# Editing an antibody Fv against an RNA recognition motif

The starting design was an antibody Fv modelled across the β-sheet and neighbouring loops of an RNA recognition motif.

Target: MQENNKLYVGNLPYTIDDDALANLFAGIEGVEVAEAKVIIDKFSGRSKGFGFVTVANDEMAQVAITAMNGKEVEGREIVVNIAKPMTNRDDRRPSGGGRQNYGRTYR

Starting design: VH: QVQLVQSGAEVKKPGASVKVSCETSGYTLDLYEISWVRQAPGHGLEWMGWIFFYADFANYAQKLQGRVTMTTDTSTSTAYMELRSLRSDDTAVYYCARGDIDINAADYWGQGTLVTVSS VL: DIQMTQSPSSVSASVGDRVTITCRASQGIDKFLAWFQHKPGKAPKLLIYAASYLQSGVPSRFSGSGSGTDFTLTISSLQPEDFATYYCQQSYDYTYTFGQGTRLEIK

A model of the two together, with the target as the first chain:
Amino acid sequence: MQENNKLYVGNLPYTIDDDALANLFAGIEGVEVAEAKVIIDKFSGRSKGFGFVTVANDEMAQVAITAMNGKEVEGREIVVNIAKPMTNRDDRRPSGGGRQNYGRTYR
Amino acid sequence: QVQLVQSGAEVKKPGASVKVSCETSGYTLDLYEISWVRQAPGHGLEWMGWIFFYADFANYAQKLQGRVTMTTDTSTSTAYMELRSLRSDDTAVYYCARGDIDINAADYWGQGTLVTVSS
Amino acid sequence: DIQMTQSPSSVSASVGDRVTITCRASQGIDKFLAWFQHKPGKAPKLLIYAASYLQSGVPSRFSGSGSGTDFTLTISSLQPEDFATYYCQQSYDYTYTFGQGTRLEIK
């Protein structure tokens, strides 16, 4: 499992979408972006100002953090760090009530 | 069911620090944030900050910047709020609350922790 | 930080009355607004999210409306258990400020 190859990217301008986020990180020499996803508010359709970038391996993740953390993007200083592993203790939603399968969706 | 259980009441002297814990359970592996909210006697609710539970990213109320630190421990599903350089006007009930990113609101709350700051 | 101003500061009403509480944001916040009920000795309770959506388990006599800067919480037929302080909270930016509260007293 490459848990250390998923980056949290925060303090993003609300104008940054999935493609723009991918392009920001793909522009870093030596970094291969596997996936980029901006979290969208389902009621307004607005970006929530954060997302995730998955790169090919742990070394690329560290390169990306070094290059991008604190970098100014459209007037905002973005935050980039390793996303913490999502530990599934006993906290999984036990039924299909309301919030089961909360993956990002676009309306 | 989602449950947030906070650590017990504390009495502190001015200048000390307090660290309140908030253990979470009964939820899915979705992104969520933990907000900390306090209410001093005779006052309204005051938002202190939030932290993403699974990311090292937090935001604090401007007036508390520099005195507050929020952290998480994913191995114990526990969030922490530390308030330093305590003053008597920090006497309050402190709540943790889970913010669901799909509804942009805190839908589950801890029971509250009374922190008393007195000489 | 976005300031949230509630009015009135307090209201006295009889069982069965229609009560309206307003909340104004210092800038546009789209529909990023929630309403909470807070009773002494209890944790706050979510009533309305995204300006107008009723939280599960909340009686249908509660409703919310508005977008942008002006928001309203309405209790269509006041009940004795509705004695509480009510707060709006914005979640539009990275700071989640509350209004100052409206105390509802039953005559």

Numbering runs sequentially along each chain. Heavy-chain Leu31, Phe52 and Phe57 covered a patch formed by target Tyr8, Phe50, Phe52 and Val79, while light-chain aromatics met the target loop from Asp41 to Arg46. All structures and outcomes here were computed rather than measured, and real binding may differ. Each mutant was compared with the parent, meaning the best design up to that point.

## Heavy-chain F57R/light-chain Y92W

The F57R/Y92W mutant, set against the parent, was a stronger predicted binder, and both edits were kept. In CDR-H2, Arg57 preserved phenylalanine's packing against target Tyr8 and Val79 and added a hydrogen bond to target Asn11. In CDR-L3, Trp92 repeated tyrosine's contacts, resting on target Arg46 with backbone hydrogen bonds to it and Tyr14. The added bond may have helped, but neither edit was isolated.

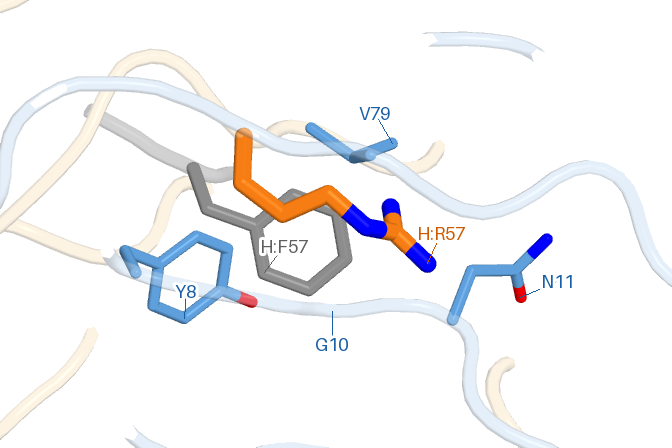
Heavy-chain F57R, with the old side chain gray, the new one orange, and target Tyr8, Asn11 and Val79 blue. These views use one predicted model apiece and draw its polar contacts as dashes; the text follows the consensus of the predictions, so the two can differ.

## Heavy-chain R57H

Our model estimated that R57H boosted binding, and it was carried forward. The pose shifted, and histidine hydrogen-bonded to target Tyr8 instead of Asn11, while its packing spread from Tyr8 and Val79 to include Gly10 and Asn11. A compact polar ring apparently suited this patch better than a long, flexible cation.

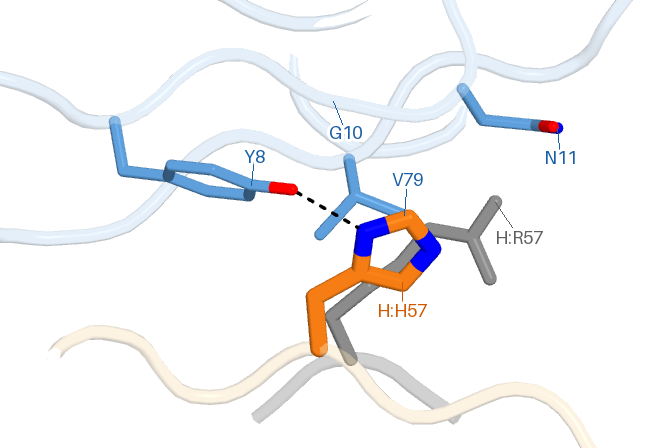
Heavy-chain R57H beside target Tyr8, Gly10, Asn11 and Val79.

## Heavy-chain D30L

Predicted engagement of the target by the D30L mutant persisted essentially unchanged, so the parent stayed. In CDR-H1, Asp30 had leaned on target Tyr106, whereas leucine found no steady partner in the shifted pose. That contact seemed dispensable.

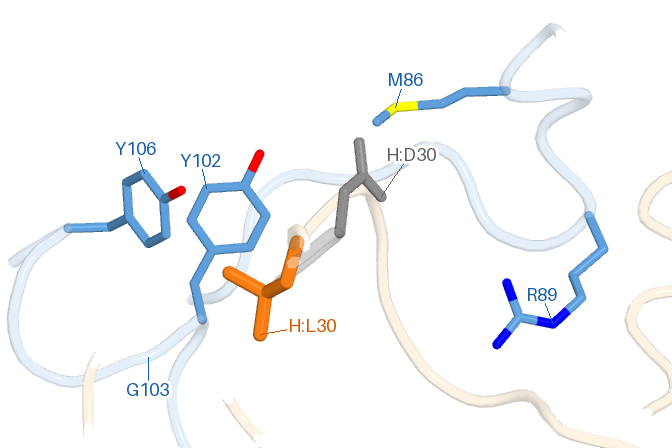
Heavy-chain D30L with target Met86, Tyr102 and Tyr106.

## Heavy-chain Y32F/E33Q

With Y32F/E33Q included, the binder was expected to outbind the parent, and both edits were adopted. They removed a hydroxyl and a negative charge from CDR-H1, at positions that made no steady target contact before or after. The pose moved, bringing heavy-chain Ile101 onto target Phe50 and heavy-chain Arg98 near the similarly charged target Arg93. The benefit was probably indirect and could not be assigned to either edit.

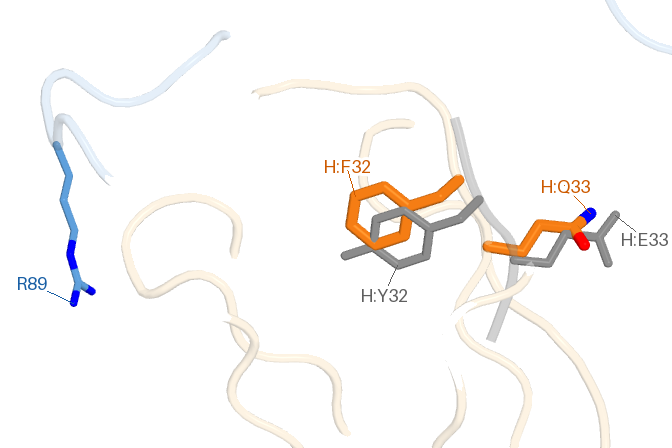
Heavy-chain Y32F/E33Q with target Arg89.

## Heavy-chain L31Y/H57F

The L31Y/H57F mutant was a far weaker predicted binder than the parent and was dropped. Leu31 had nestled among target Phe50, Phe52, Tyr102 and Tyr106. In the altered pose, the bulkier tyrosine retained only Phe52 and hydrogen-bonded to target Lys6. Heavy-chain Phe57 still lay against target Tyr8 and Val79 but lost histidine's hydrogen bond and its contacts with Gly10 and Asn11. Either edit could have contributed.

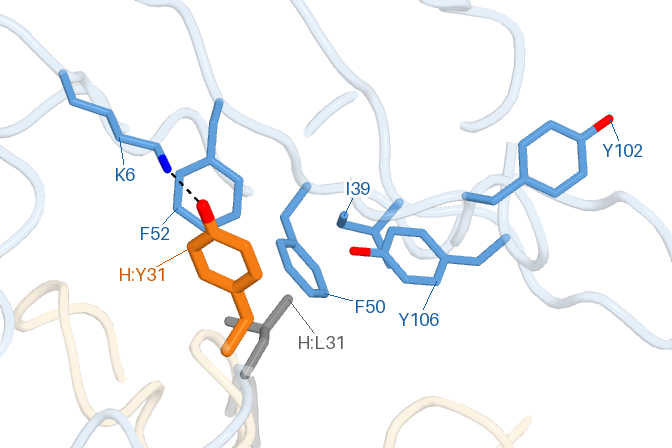
Heavy-chain L31Y with target Lys6, Phe50, Phe52, Tyr102 and Tyr106.

## Heavy-chain D30L on the Y32F/E33Q parent

Our model estimated that D30L again left binding about the same, and it was not kept. Asp30 had only grazed target Asn101, while leucine reached target Met86 and Tyr106 as the pose shifted. The extra hydrophobic contact brought no evident benefit.

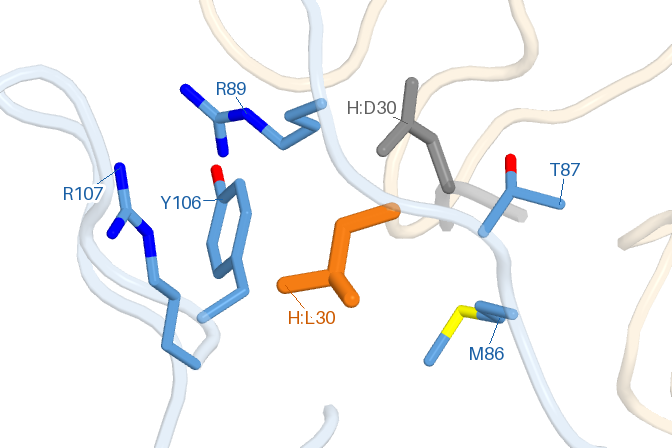
Heavy-chain D30L near target Met86 and Tyr106, with the old binder laid onto the new pose.

## Light-chain Y94F

Modelled engagement by the Y94F mutant held steady, and the parent was retained. Removing the hydroxyl from this CDR-L3 residue shifted the pose and cost hydrogen bonds to the backbone of target Leu12 and Gly49. The ring stayed against target Asn11, Tyr14 and Arg76 and also met Gly49. Those bonds appeared to offer little net gain.

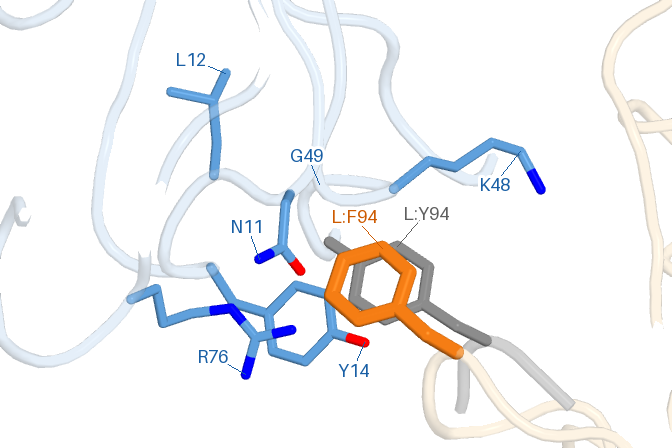
Light-chain Y94F among target Asn11, Leu12, Tyr14, Gly49 and Arg76.

## Heavy-chain L31K/F52W

With L31K/F52W included, the binder was predicted to track the parent closely, and neither edit was kept. The pose changed, and Lys31 gave up leucine's contacts with the target aromatics. Heavy-chain Trp52 covered target Tyr8 and Phe50 as phenylalanine had, adding a hydrogen bond to Tyr8. A gain may have offset a loss, though the pairing left this unresolved.

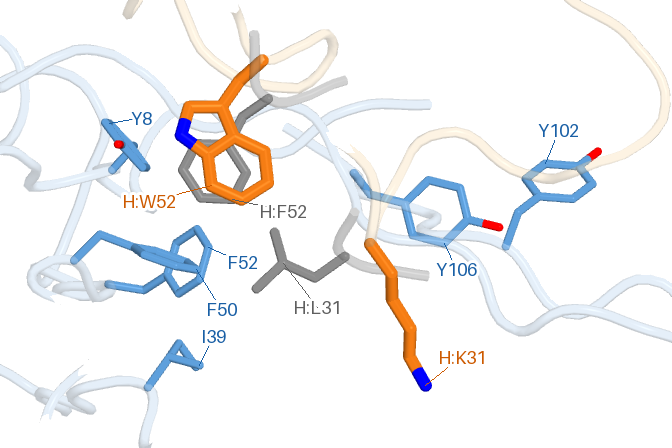
Heavy-chain L31K/F52W with target Tyr8, Phe50, Phe52, Tyr102 and Tyr106.

## Heavy-chain G26S/light-chain F32L

The G26S/F32L mutant was computed to be an equivalent binder, so the parent stood. In CDR-H1, Gly26 had brushed target Arg92 and Arg93, and serine made no lasting contact. In CDR-L1, Leu32 kept phenylalanine's contact with target Asp41 but lost Ser44, which light-chain Asp30 picked up. The shifted pose also lacked the hydrogen bond from heavy-chain Thr72 to target Lys84.

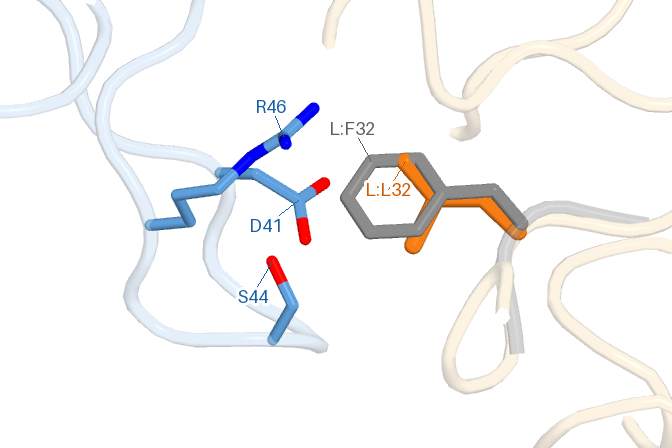
Light-chain F32L beside target Asp41, Ser44 and Arg46.

## Heavy-chain Y54L

Our model estimated that Y54L did not appreciably change binding, and it was set aside. This CDR-H2 position kept its backbone-to-backbone hydrogen bond with target Lys84, which needs no particular side chain. Leucine added packing against target Lys84 and Met86 in a shifted pose, without apparent advantage.

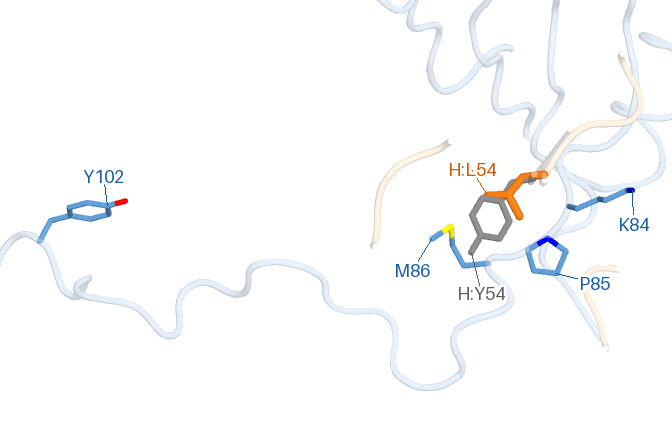
Heavy-chain Y54L with target Lys84, Pro85 and Met86.

## Light-chain Y94L

Predicted engagement by the Y94L mutant remained about level, and tyrosine stayed. The pose moved, and leucine only skimmed target Tyr14 and Lys48, losing the ring's packing and its bonds to target Leu12 and Gly49. The contacts did not explain why so much loss was tolerated.

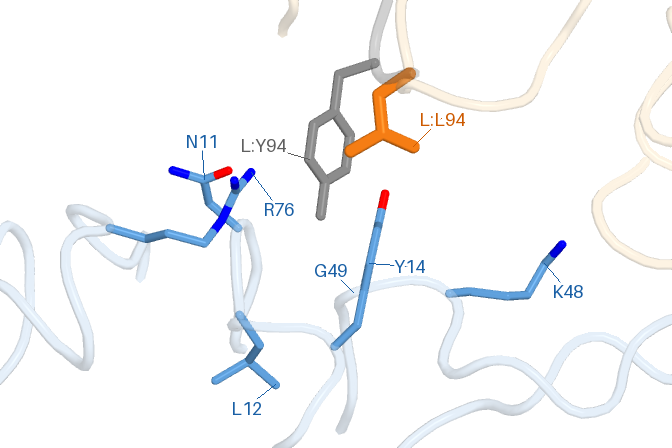
Light-chain Y94L with target Leu12, Tyr14, Lys48 and Gly49.

## Heavy-chain G26I

With G26I in place, the binder was expected to match the parent, which was retained. Isoleucine lost glycine's glancing contact with target Arg92 and Arg93 and made no steady replacement, consistent with a peripheral position.

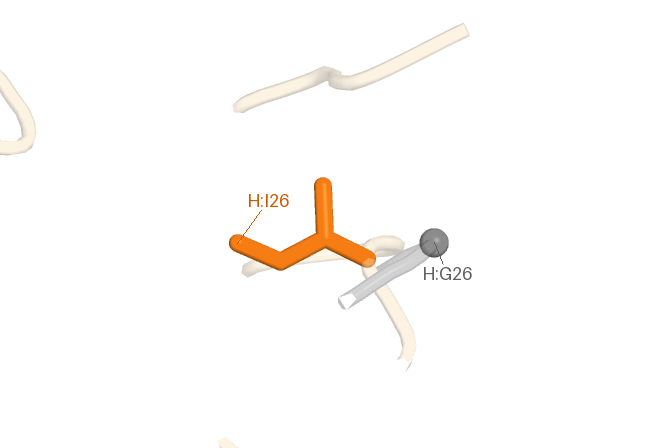
Heavy-chain G26I, with the old binder laid onto the new pose and no target residue close enough to draw.

## Heavy-chain H57F

The H57F mutant, set against the parent, was a far weaker predicted binder and was discarded. Phenylalanine still touched target Tyr8, Asn11 and Val79, but lost Gly10 and could not hydrogen-bond to Tyr8. Light-chain Tyr94 also left target Arg76 and switched a bond from the backbone of target Leu12 to that of Asn11. This single edit suggested that histidine's small size and ring nitrogens mattered, and it could account for the L31Y/H57F result.

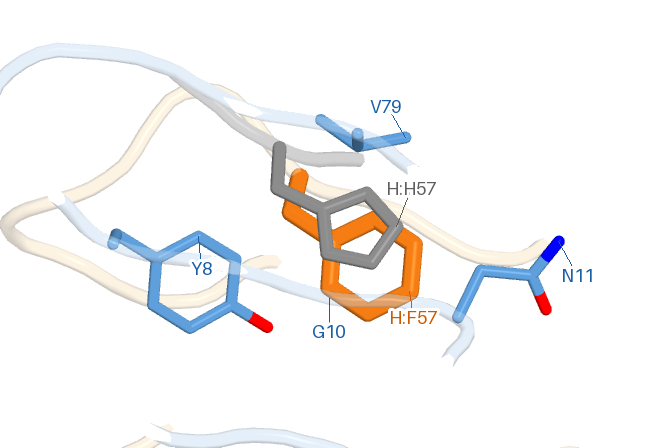
Heavy-chain H57F beside target Tyr8, Gly10, Asn11 and Val79.

## Light-chain F32T

Our model estimated that F32T strengthened binding, and it joined the parent. Phenylalanine had lain against target Asp41 and Ser44, whereas threonine scarcely reached Asp41. Light-chain Asp30 took up Ser44, and light-chain Tyr94 lost its bond to target Gly49.

Heavy-chain Arg98 moved away from target Arg93, but that had also happened in several mutants that did not improve. A small polar residue may suit this polar loop better than phenylalanine or leucine, although the contacts gave no clear explanation.

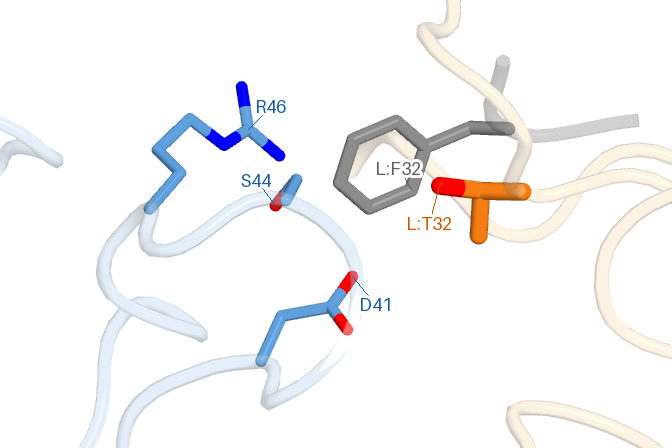
Light-chain F32T beside target Asp41, Ser44 and Arg46.

## Light-chain W92Q

Predicted engagement by the W92Q mutant waned, so tryptophan stayed. Glutamine hydrogen-bonded to target Arg46 but lost the indole's packing against it and Ser44. In the shifted pose, light-chain Asp30 gained a salt bridge to Arg46, while heavy-chain Tyr54 and Asp56 lost packing against target Lys84 and Asn81, respectively. Polar contacts apparently could not replace a broad ring lying against arginine.

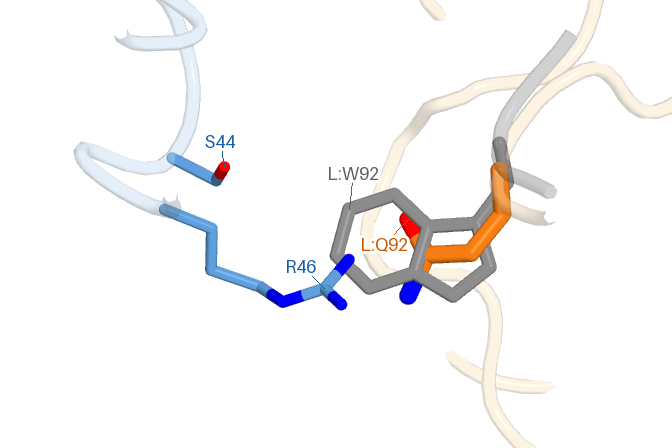
Light-chain W92Q beside target Ser44 and Arg46.

## Heavy-chain L31K/light-chain T95P

With L31K/T95P included, the binder was expected to underperform the parent by a wide margin, and both edits were dropped. Lys31 lost leucine's hold on target Phe50 and Phe52. Light-chain position 95 made no steady contact either way, but the pose shifted and neighbouring Tyr94 lost contacts with target Asn11, Leu12 and Tyr14. Proline may have reshaped CDR-L3, and lysine is less suited to a hydrophobic patch, but their effects were not separated.

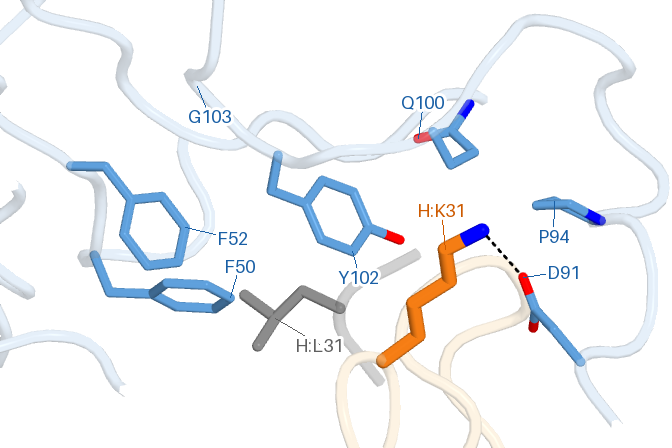
Heavy-chain L31K with target Phe50, Phe52 and Tyr102.

## The final design

The best design carried heavy-chain Y32F/E33Q/F57H and light-chain F32T/Y92W. It was predicted to bind far better than the start, with a confidently modelled interface.

Final design: VH: QVQLVQSGAEVKKPGASVKVSCETSGYTLDLFQISWVRQAPGHGLEWMGWIFFYADHANYAQKLQGRVTMTTDTSTSTAYMELRSLRSDDTAVYYCARGDIDINAADYWGQGTLVTVSS VL: DIQMTQSPSSVSASVGDRVTITCRASQGIDKTLAWFQHKPGKAPKLLIYAASYLQSGVPSRFSGSGSGTDFTLTISSLQPEDFATYYCQQSWDYTYTFGQGTRLEIK

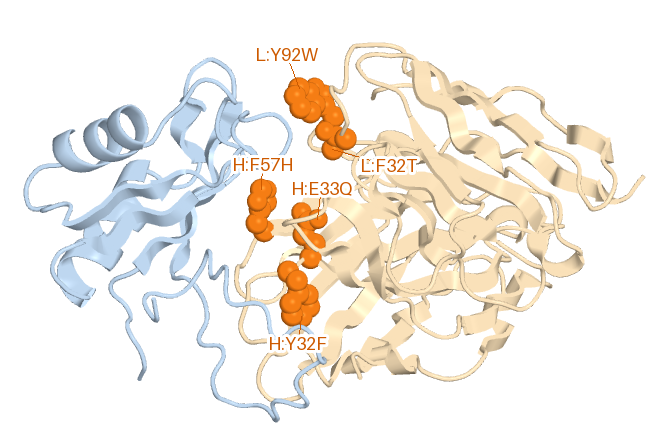
The final complex, with the target pale blue, the binder pale orange and side chains that differ from the start as orange spheres.

## What this target wants from a binder

The predictions favored histidine at heavy-chain 57, where it both packed against and hydrogen-bonded to target Tyr8, and a large aromatic at light-chain 92 against target Arg46. They also favored small, polar threonine at light-chain 32 and, as a pair, heavy-chain Phe32 and Gln33. Hydrophobic heavy-chain Leu31, Phe52 and Ile101 covered the target's aromatic patch, while heavy-chain 26, 30 and 54 and light-chain 94 tolerated the replacements tried.

The predictions argued against phenylalanine at heavy-chain 57, glutamine at light-chain 92, and heavy-chain Lys31 combined with light-chain Pro95.